A loop glutamate, offering a negative charge among tyrosines and leucines, is the most distinctive residue of this site on the gamma-glutamylcyclotransferase AIG2-like domain-containing protein from Geminocystaceae. The binder is a nanobody, with both chains numbered sequentially rather than by antibody convention. All structures and binding effects here are computed and would need experiments to confirm them.

Target: MIRVFVYGTLKPGGKYYKIYCQGKTLREIECWTKGKLFALSVGYPAMVKGEDQVFGYLLSFASFKDVENLDKLEGYSGIPYSPSNEYDRVKIMVYDEANQPIEDAWAYFMTEQKVKTLNGVYLPSGQWNG

Starting nanobody: QVQLVESGGGLVQAGGSLRLSCAASGRLFSRFVMGWYRQAPGKQRELVAAISRFGGTLYGDFVKGRFTISRGNAKNTVYLQMNSLSVEDTAVYYCAASPFPLAGFLDGGPFPEVYWGQGTQVTVSS

Structure prediction before any mutation:
């Protein structure tokens, strides 16, 4: 079982949820993680490291192959922080609505430099509604 | 509007090499994932290679080790170096561009906001 925190197009109801997630997860829970959220000019969000609450879902995948497909979607090479990555997949803690830690999960982060390159607009709410 | 113009196709003997080029119009090149698809007669269009705006690459499973995608941002051009060609590589090769991450190249279906070139024929003789 592989746990991934999603906050953008992979959320239930999001653009890529049906293709990459629907029918492939064992559990889906609303939660939040620490970060800082931006809307990118290209029409999807990115989270950078930070101390804001970023809201989304914890998705539990049964197959590692489904996570490999997410890595391809997110442009993650498998080498953390490679300059050629779109996003980097890193472990983080997720929290419930009572701010209690639930468990570690993978999440996709972008560097601040790449967010600037894509003309990111800060979302102080920590929620991306696209 | 993005326009994509392919070049470098042609006839080549099996075992040979070709280099395809795709020139992109406008200043959107740096914000696009670029790539190549191919379509042989009677077959579905399939991913050959894609390259992100940060240099990350993705290849179709059949390509491994033989083809190399690269991009020249100063010339708004993406290249496909094709080595060790075989008859099975005979197809029309299409340049493609998308503002999305590599996702626009993984879904296999018609992608919203994907721009296509007109294609260039590659024919590999035995």
């Amino acid at each position: 079982m592989i746990r991934v925190f999603v906050y953008g197009t992979l959320k239930p109801g999001g653009k890529y949820y049906k293709i990459y997630c629907q029918g492939k997860t064992l559990r889906e829970i609303e939660c939040w993680t620490k970060g800082k959220l931006f809307a990118l000019s290209v029409g999807y969000p990115a989270m950078v490291k930070g101390e804001d609450q970023v809201f989304g879902y914890l998705l539990s995948f049964a197959s590692f192959k489904d996570v490999e497909n997410l890595d391809k979607l997110e442009g993650y090479s498998g080498i953390p922080y490679s300059p050629s990555n779109e996003y980097d997949r890193v472990k983080i803690m997720v929290y419930d609505e009572a701010n209690q830690p639930i468990e570690d999960a993978w999440a996709y982060f972008m560097t601040e430099q790449k967010v600037k390159t894509l003309n990111g607009v800060y979302l102080p709410s920590g929620q991306w509604n696209g | 509007q993005v326009q994509l113009v392919e070049s470098g196709g042609g006839l080549v003997q099996a075992g040979g090499s070709l280099r395809l080029s795709c020139a992109a119009s406008g200043r959107l090149f740096s914000r696009f994932v670029m790539g190549w698809y191919r379509q042989a007669p009677g077959k579905q269009r399939e991913l050959v290679a894609a390259i992100s705006r940060f240099g990350g690459t993705l290849y179709g499973d059949f390509v491994k080790g033989r083809f190399t995608i690269s991009r020249g941002n100063a010339k708004n051009t993406v290249y496909l170096q094709m080595n060790s060609l075989s008859v099975e590589d005979t197809a029309v090769y299409y340049c493609a561009a998308s503002p999305f991450p590599l996702a626009g190249f993984l879904d296999g279906g018609p992608f919203p906001e994907v721009y296509w070139g007109q294609g260039t024929q590659v024919t590999v003789s035995s």

That glutamate is the target's E86. In the starting nanobody's CDR2, R53 forms a salt bridge with it and hydrogen-bonds to target Y44, while F54 lies against target S84, E86, K114 and L118. From CDR3, F100 and P101 rest on target Y44, and A103 on target Y16 and L73.

## Trial 1: positions 31 and 99

R31->L in CDR1 with P99->L in CDR3 outperforms the start in silico and becomes the current lead. Position 31 stays peripheral, grazing target T117 and L118 instead of S41, V42 and N119. L99 settles against target V42, which proline only brushed, while binder S52 leaves target E86. The hydrophobic contact may contribute, but neither mutation is tested alone.

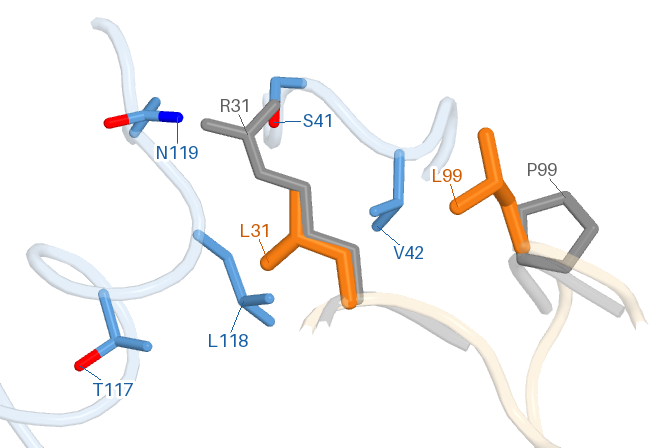
R31->L and P99->L near target V42, T117 and L118, with old side chains gray, new ones orange and target residues blue. Here and below, any dashes link polar atoms that lie close in one sampled model; the text goes by what most predictions agree on, which may be fewer bonds.

## Trial 2: positions 53 and 101

The predicted effect of R53->G with P101->I is strongly negative. No reliable pose emerges. Glycine cannot reproduce arginine's bonds to target Y44 and E86 or its packing against L118, a plausible cause, though the proline on Y44 goes too.

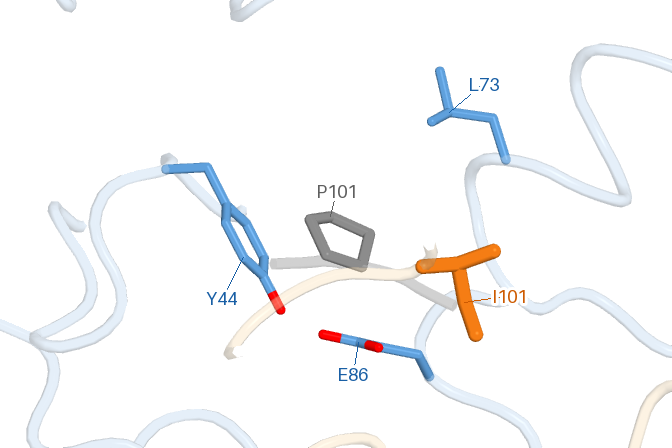
P101->I laid onto the earlier pose, beside target Y44, L73 and E86.

## Trial 3: positions 56 and 103

G56->I with A103->G leaves the prediction essentially unchanged, and neither is kept. I56 reaches target G75, S77 and S84, where glycine only skimmed S84. G103 trades packing on target L73 for backbone hydrogen bonds to Y20 and K72, and binder F111 meets target Y16. These added contacts bring no net gain.

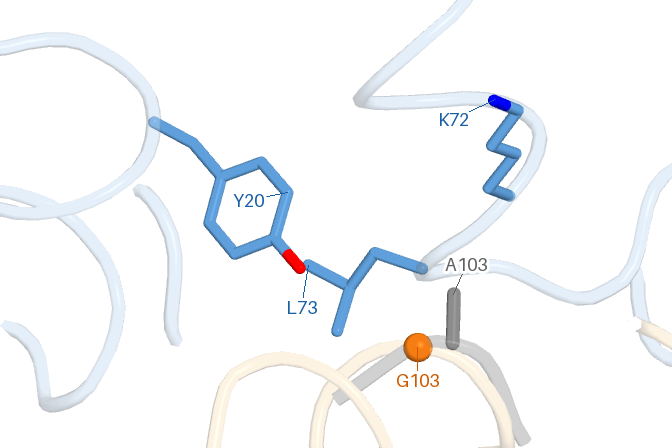
A103->G with target Y20, K72 and L73.

## Trial 4: positions 99 and 101

With L99->Y and P101->Q, the variant roughly ties the current lead in silico and is set aside. Q101 keeps proline's contact with target Y44, adds L73 and hydrogen-bonds to E74. Y99, however, sits only loosely against target V42, so gain and loss may cancel.

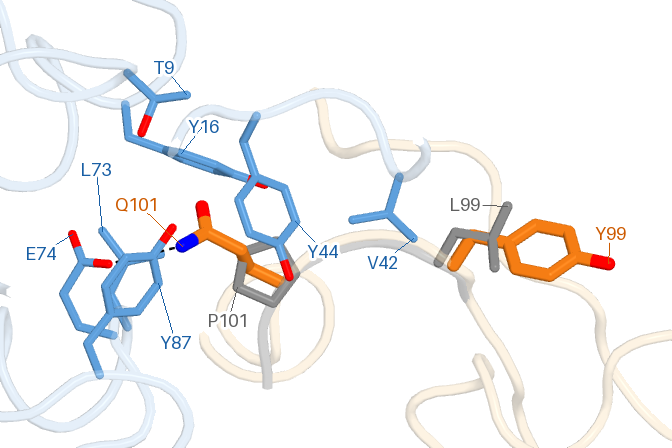
L99->Y and P101->Q among target V42, Y44, L73 and E74.

## Trial 5: positions 104 and 110

G104->I plus P110->D is predicted to be neutral and is not retained. Glycine had grazed target Y16 and proline had rested on I19; neither replacement holds a steady contact. Binder F111 picks up target Y16, perhaps compensating.

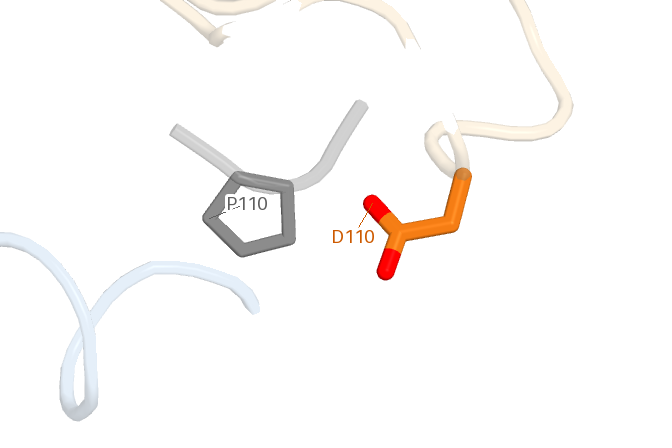
P110->D, with the old binder laid onto the new pose and no target residue near enough to draw.

## Trial 6: positions 54, 100 and 110

Together, F54->H, F100->M and P110->F are expected to hurt badly. The nanobody cannot be placed with confidence. Histidine is more polar than phenylalanine and may suit target L118 and the aliphatic stem of K114 poorly, but the residues lying on target K15 and I19 also change.

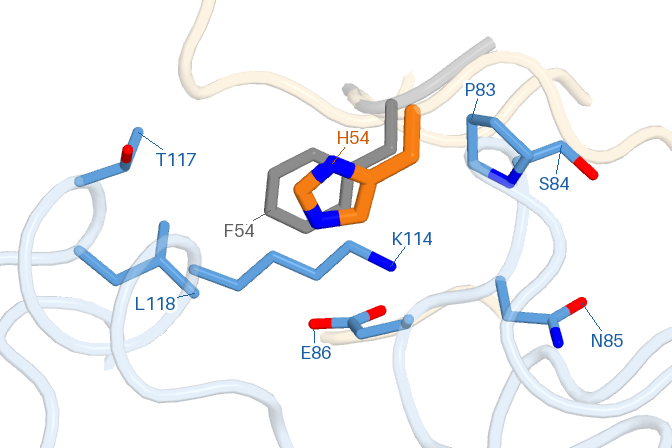
F54->H amid target S84, E86, K114 and L118.

## Trial 7: positions 31 and 101

L31->N with P101->V underperforms the current lead in silico. N31 lies against target V42 instead of brushing T117 and L118, and V101 keeps target Y44 while adding L73 and E86. The contacts do not explain the decline; losing proline's restraint on the loop is one possibility.

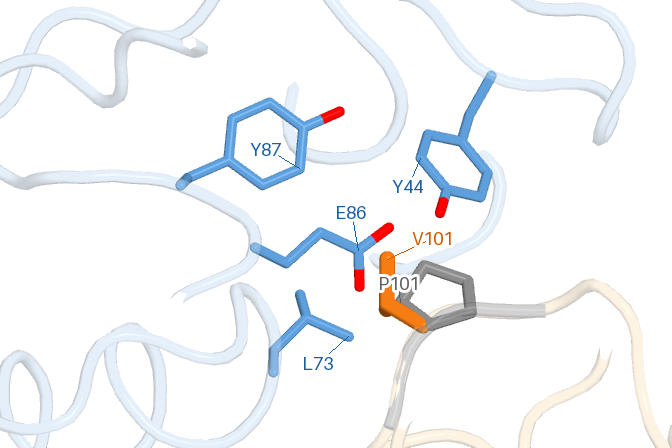
P101->V beside target Y44, L73 and E86.

## Trial 8: positions 100, 104 and 109

Little predicted change follows from F100->L, G104->V and G109->R, so the current lead stands. L100 has a looser hold on target K15 than phenylalanine did. V104 and R109 merely graze target Y16 and I19, respectively, as the glycines did, suggesting a tolerant rim.

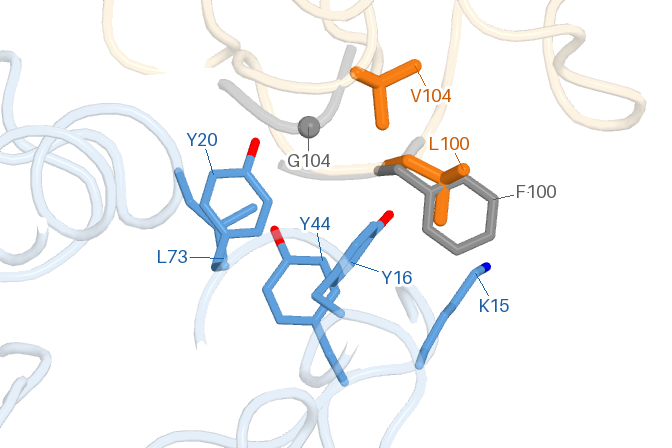
F100->L and G104->V near target K15, Y16 and Y44.

## Trial 9: positions 103 and 111

The predicted effect of A103->G with F111->D is positive, and both enter the current lead. Where alanine leaned on target L73, G103 hydrogen-bonds backbone to backbone with K72 and L73, and binder P101 also gains L73. Removing the methyl may let the main chains approach. Yet the same glycine was neutral in trial 3 with another partner, so D111 may matter, although neither it nor F111 holds a steady target contact.

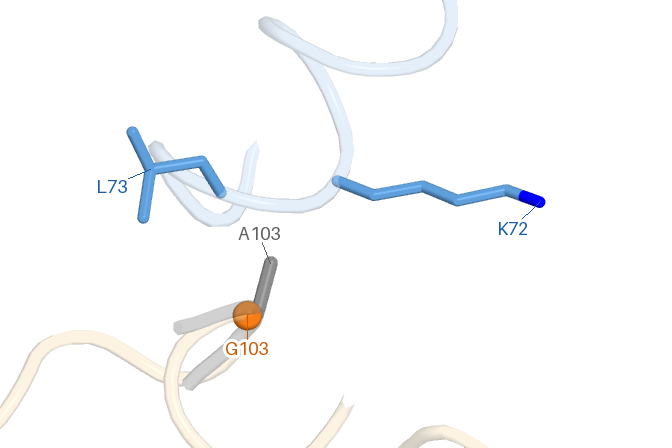
A103->G against target K72 and L73.

## Trial 10: positions 53, 54 and 107

A variant carrying R53->P, F54->L and D107->F underperforms severely in silico. Its binding geometry is uncertain. Proline cannot supply arginine's bonds to target Y44 and E86, and leucine offers less surface than the ring it replaces. D107 only brushed target I19, making the CDR2 mutations the likelier cause.

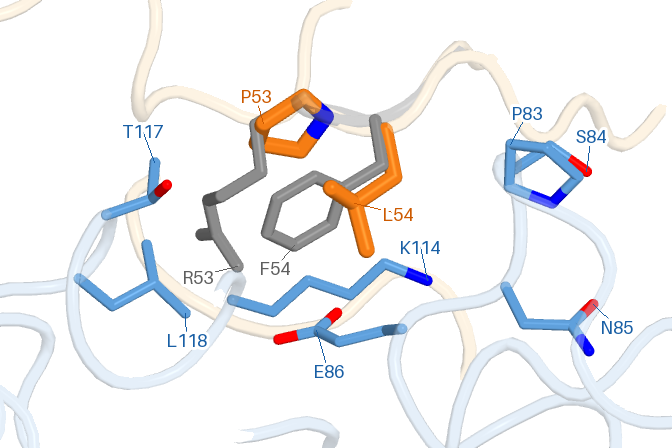
R53->P and F54->L laid onto the earlier pose, near target S84, E86, K114 and L118.

## Trial 11: positions 53 and 103

R53->M with G103->L is expected to hurt greatly. Methionine retains target L118 but loses the bonds to Y44 and E86. L103 exchanges backbone pairing for packing against target Y16, Y20 and L73, and binder F100 gains target Y44. Extra hydrophobic contact apparently cannot replace the lost polar interactions.

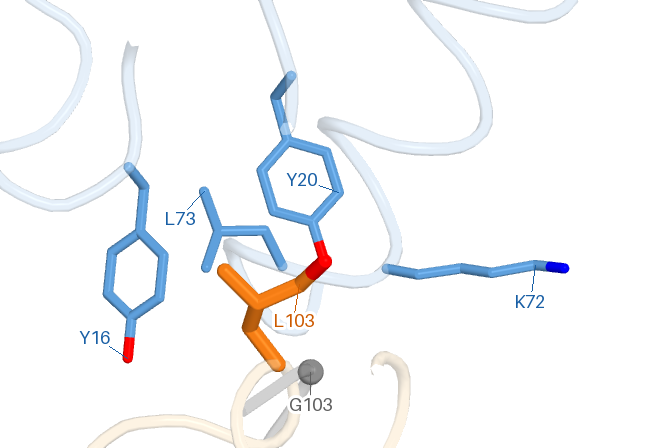
G103->L among target Y16, Y20, K72 and L73.

## Trial 12: positions 53, 100 and 103

For R53->F, F100->Y and G103->R, the predicted effect is sharply negative. With no trustworthy pose, only the old contacts offer clues. The salt bridge to target E86 becomes impossible, and R103 may crowd the target backbone at K72 and L73. What tyrosine does near target K15 is unknown.

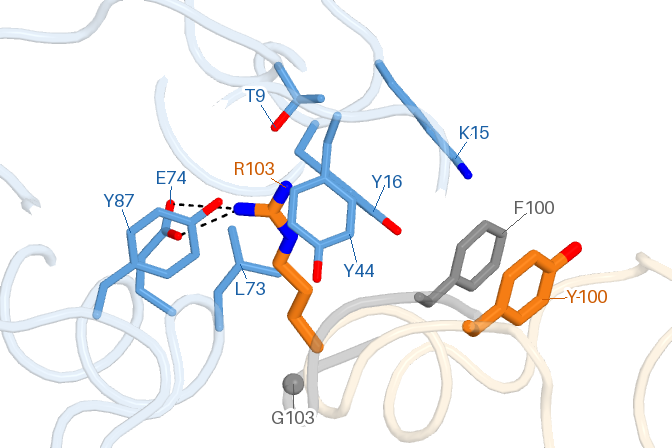
G103->R and F100->Y with target K15, Y16, Y44 and L73.

## Trial 13: positions 53 and 99

In silico, R53->I with L99->I underperforms the current lead. I99 preserves the contact with target V42, whereas I53 forfeits the bonds to target Y44 and E86 and only skims T117 and L118. Binder P101 also loses target L73. With so conservative a partner mutation, the missing arginine is the probable cause.

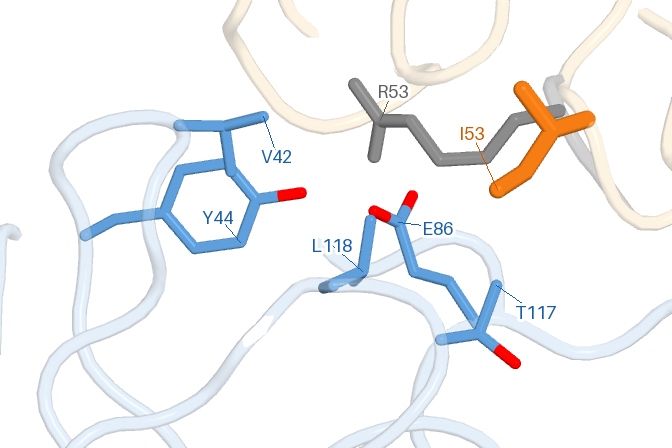
R53->I near target Y44, E86, T117 and L118.

## Trial 14: positions 102 and 113

L102->Q and E113->D are together expected to make little difference, and are dropped. Position 102 stays loosely beside target K72 and L73, and the shorter D113 still forms the salt bridge to target K15. Binder F100 gains target Y44, while G103 loses its bond to target L73.

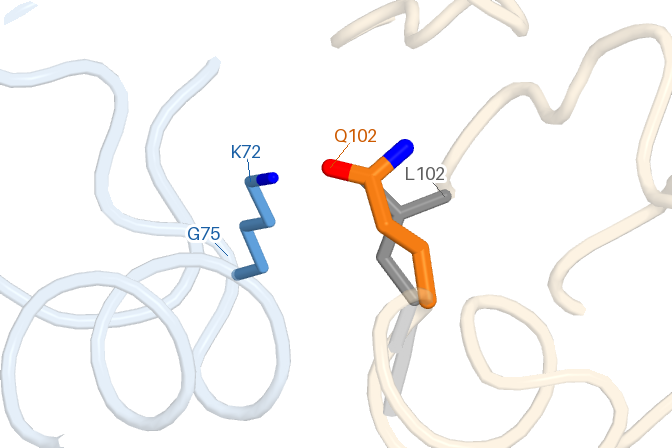
L102->Q beside target K72 and G75.

## Trial 15: positions 54, 55 and 113

Combining F54->L, G55->T and E113->W has a large negative predicted effect. No dependable complex results. The ring against target K114 and L118 disappears, the glycine near target S84 acquires a branched side chain, and the charge paired with target K15 is removed. Any of these could contribute.

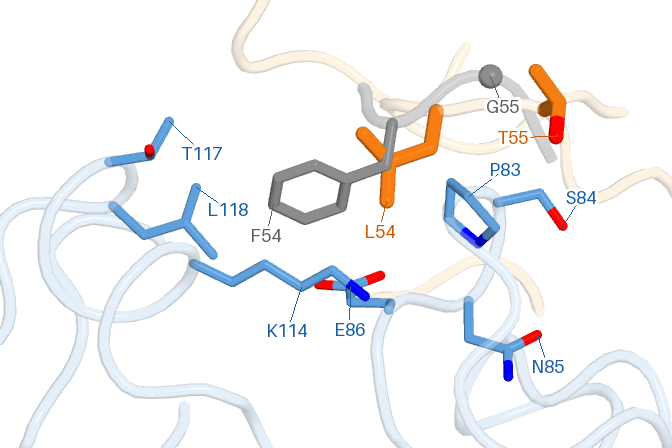
F54->L and G55->T by target S84, E86, K114 and L118.

## Trial 16: positions 56, 58 and 100

G56->L, L58->Y and F100->G are jointly expected to help, and all are kept. L56 covers target G75, S77 and S84, and Y58 reaches target K72, where leucine had no steady contact. G100 gives up target K15, perhaps letting CDR3 resettle: binder P101 gains target Y16 and L102 gains target G75, while L99 leaves target V42. Isoleucine at 56 made the same contacts in the neutral trial 3, so that packing alone may not explain the gain.

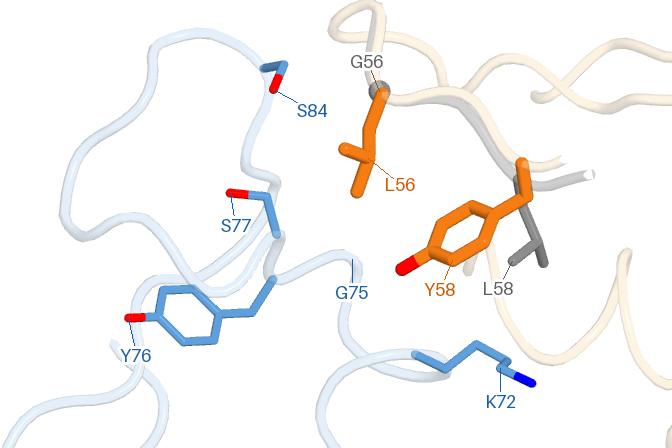
G56->L and L58->Y along target K72, G75, S77 and S84.

## The resulting design

The trial 16 variant is the overall best and far outperforms the start in silico, with moderate confidence in its modelled interface. It carries R31->L, G56->L, L58->Y, P99->L, F100->G, A103->G and F111->D.

Final nanobody: QVQLVESGGGLVQAGGSLRLSCAASGRLFSLFVMGWYRQAPGKQRELVAAISRFGLTYYGDFVKGRFTISRGNAKNTVYLQMNSLSVEDTAVYYCAASLGPLGGFLDGGPDPEVYWGQGTQVTVSS

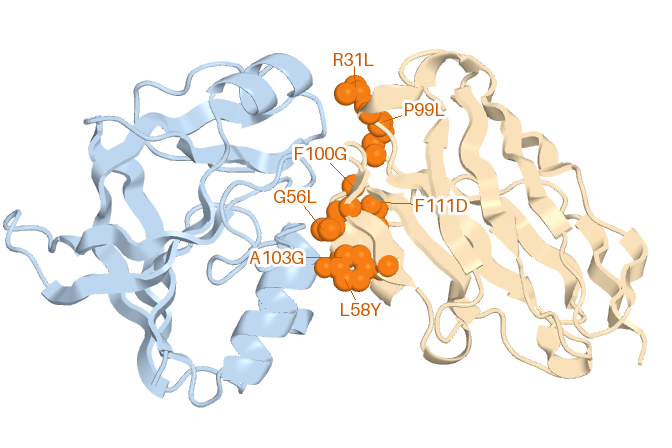
The final complex, with the target pale blue, the binder pale orange and side chains that differ from the start as orange spheres.

## What this target wants

The predictions favor a binder with arginine at 53, bridging target E86 and Y44, and phenylalanine at 54 against target K114 and L118. Every variant replacing either fares worse, though always alongside other mutations. The best combination also puts leucine at 56 on the target's loop residues and tyrosine at 58 on target K72.

In CDR3, the models favor glycine at 103 for backbone pairing with target L73, and keep proline at 101 against target Y16, Y44 and L73, though glutamine is tolerated in one pairing. At the rim, binder D107 hydrogen-bonds to target Y20, and P110 lies on target K15, Y16 and I19. The predictions argue against bulk at 103, smaller or more polar residues at 54, and above all trading arginine's polar bonds at 53 for hydrophobic contact.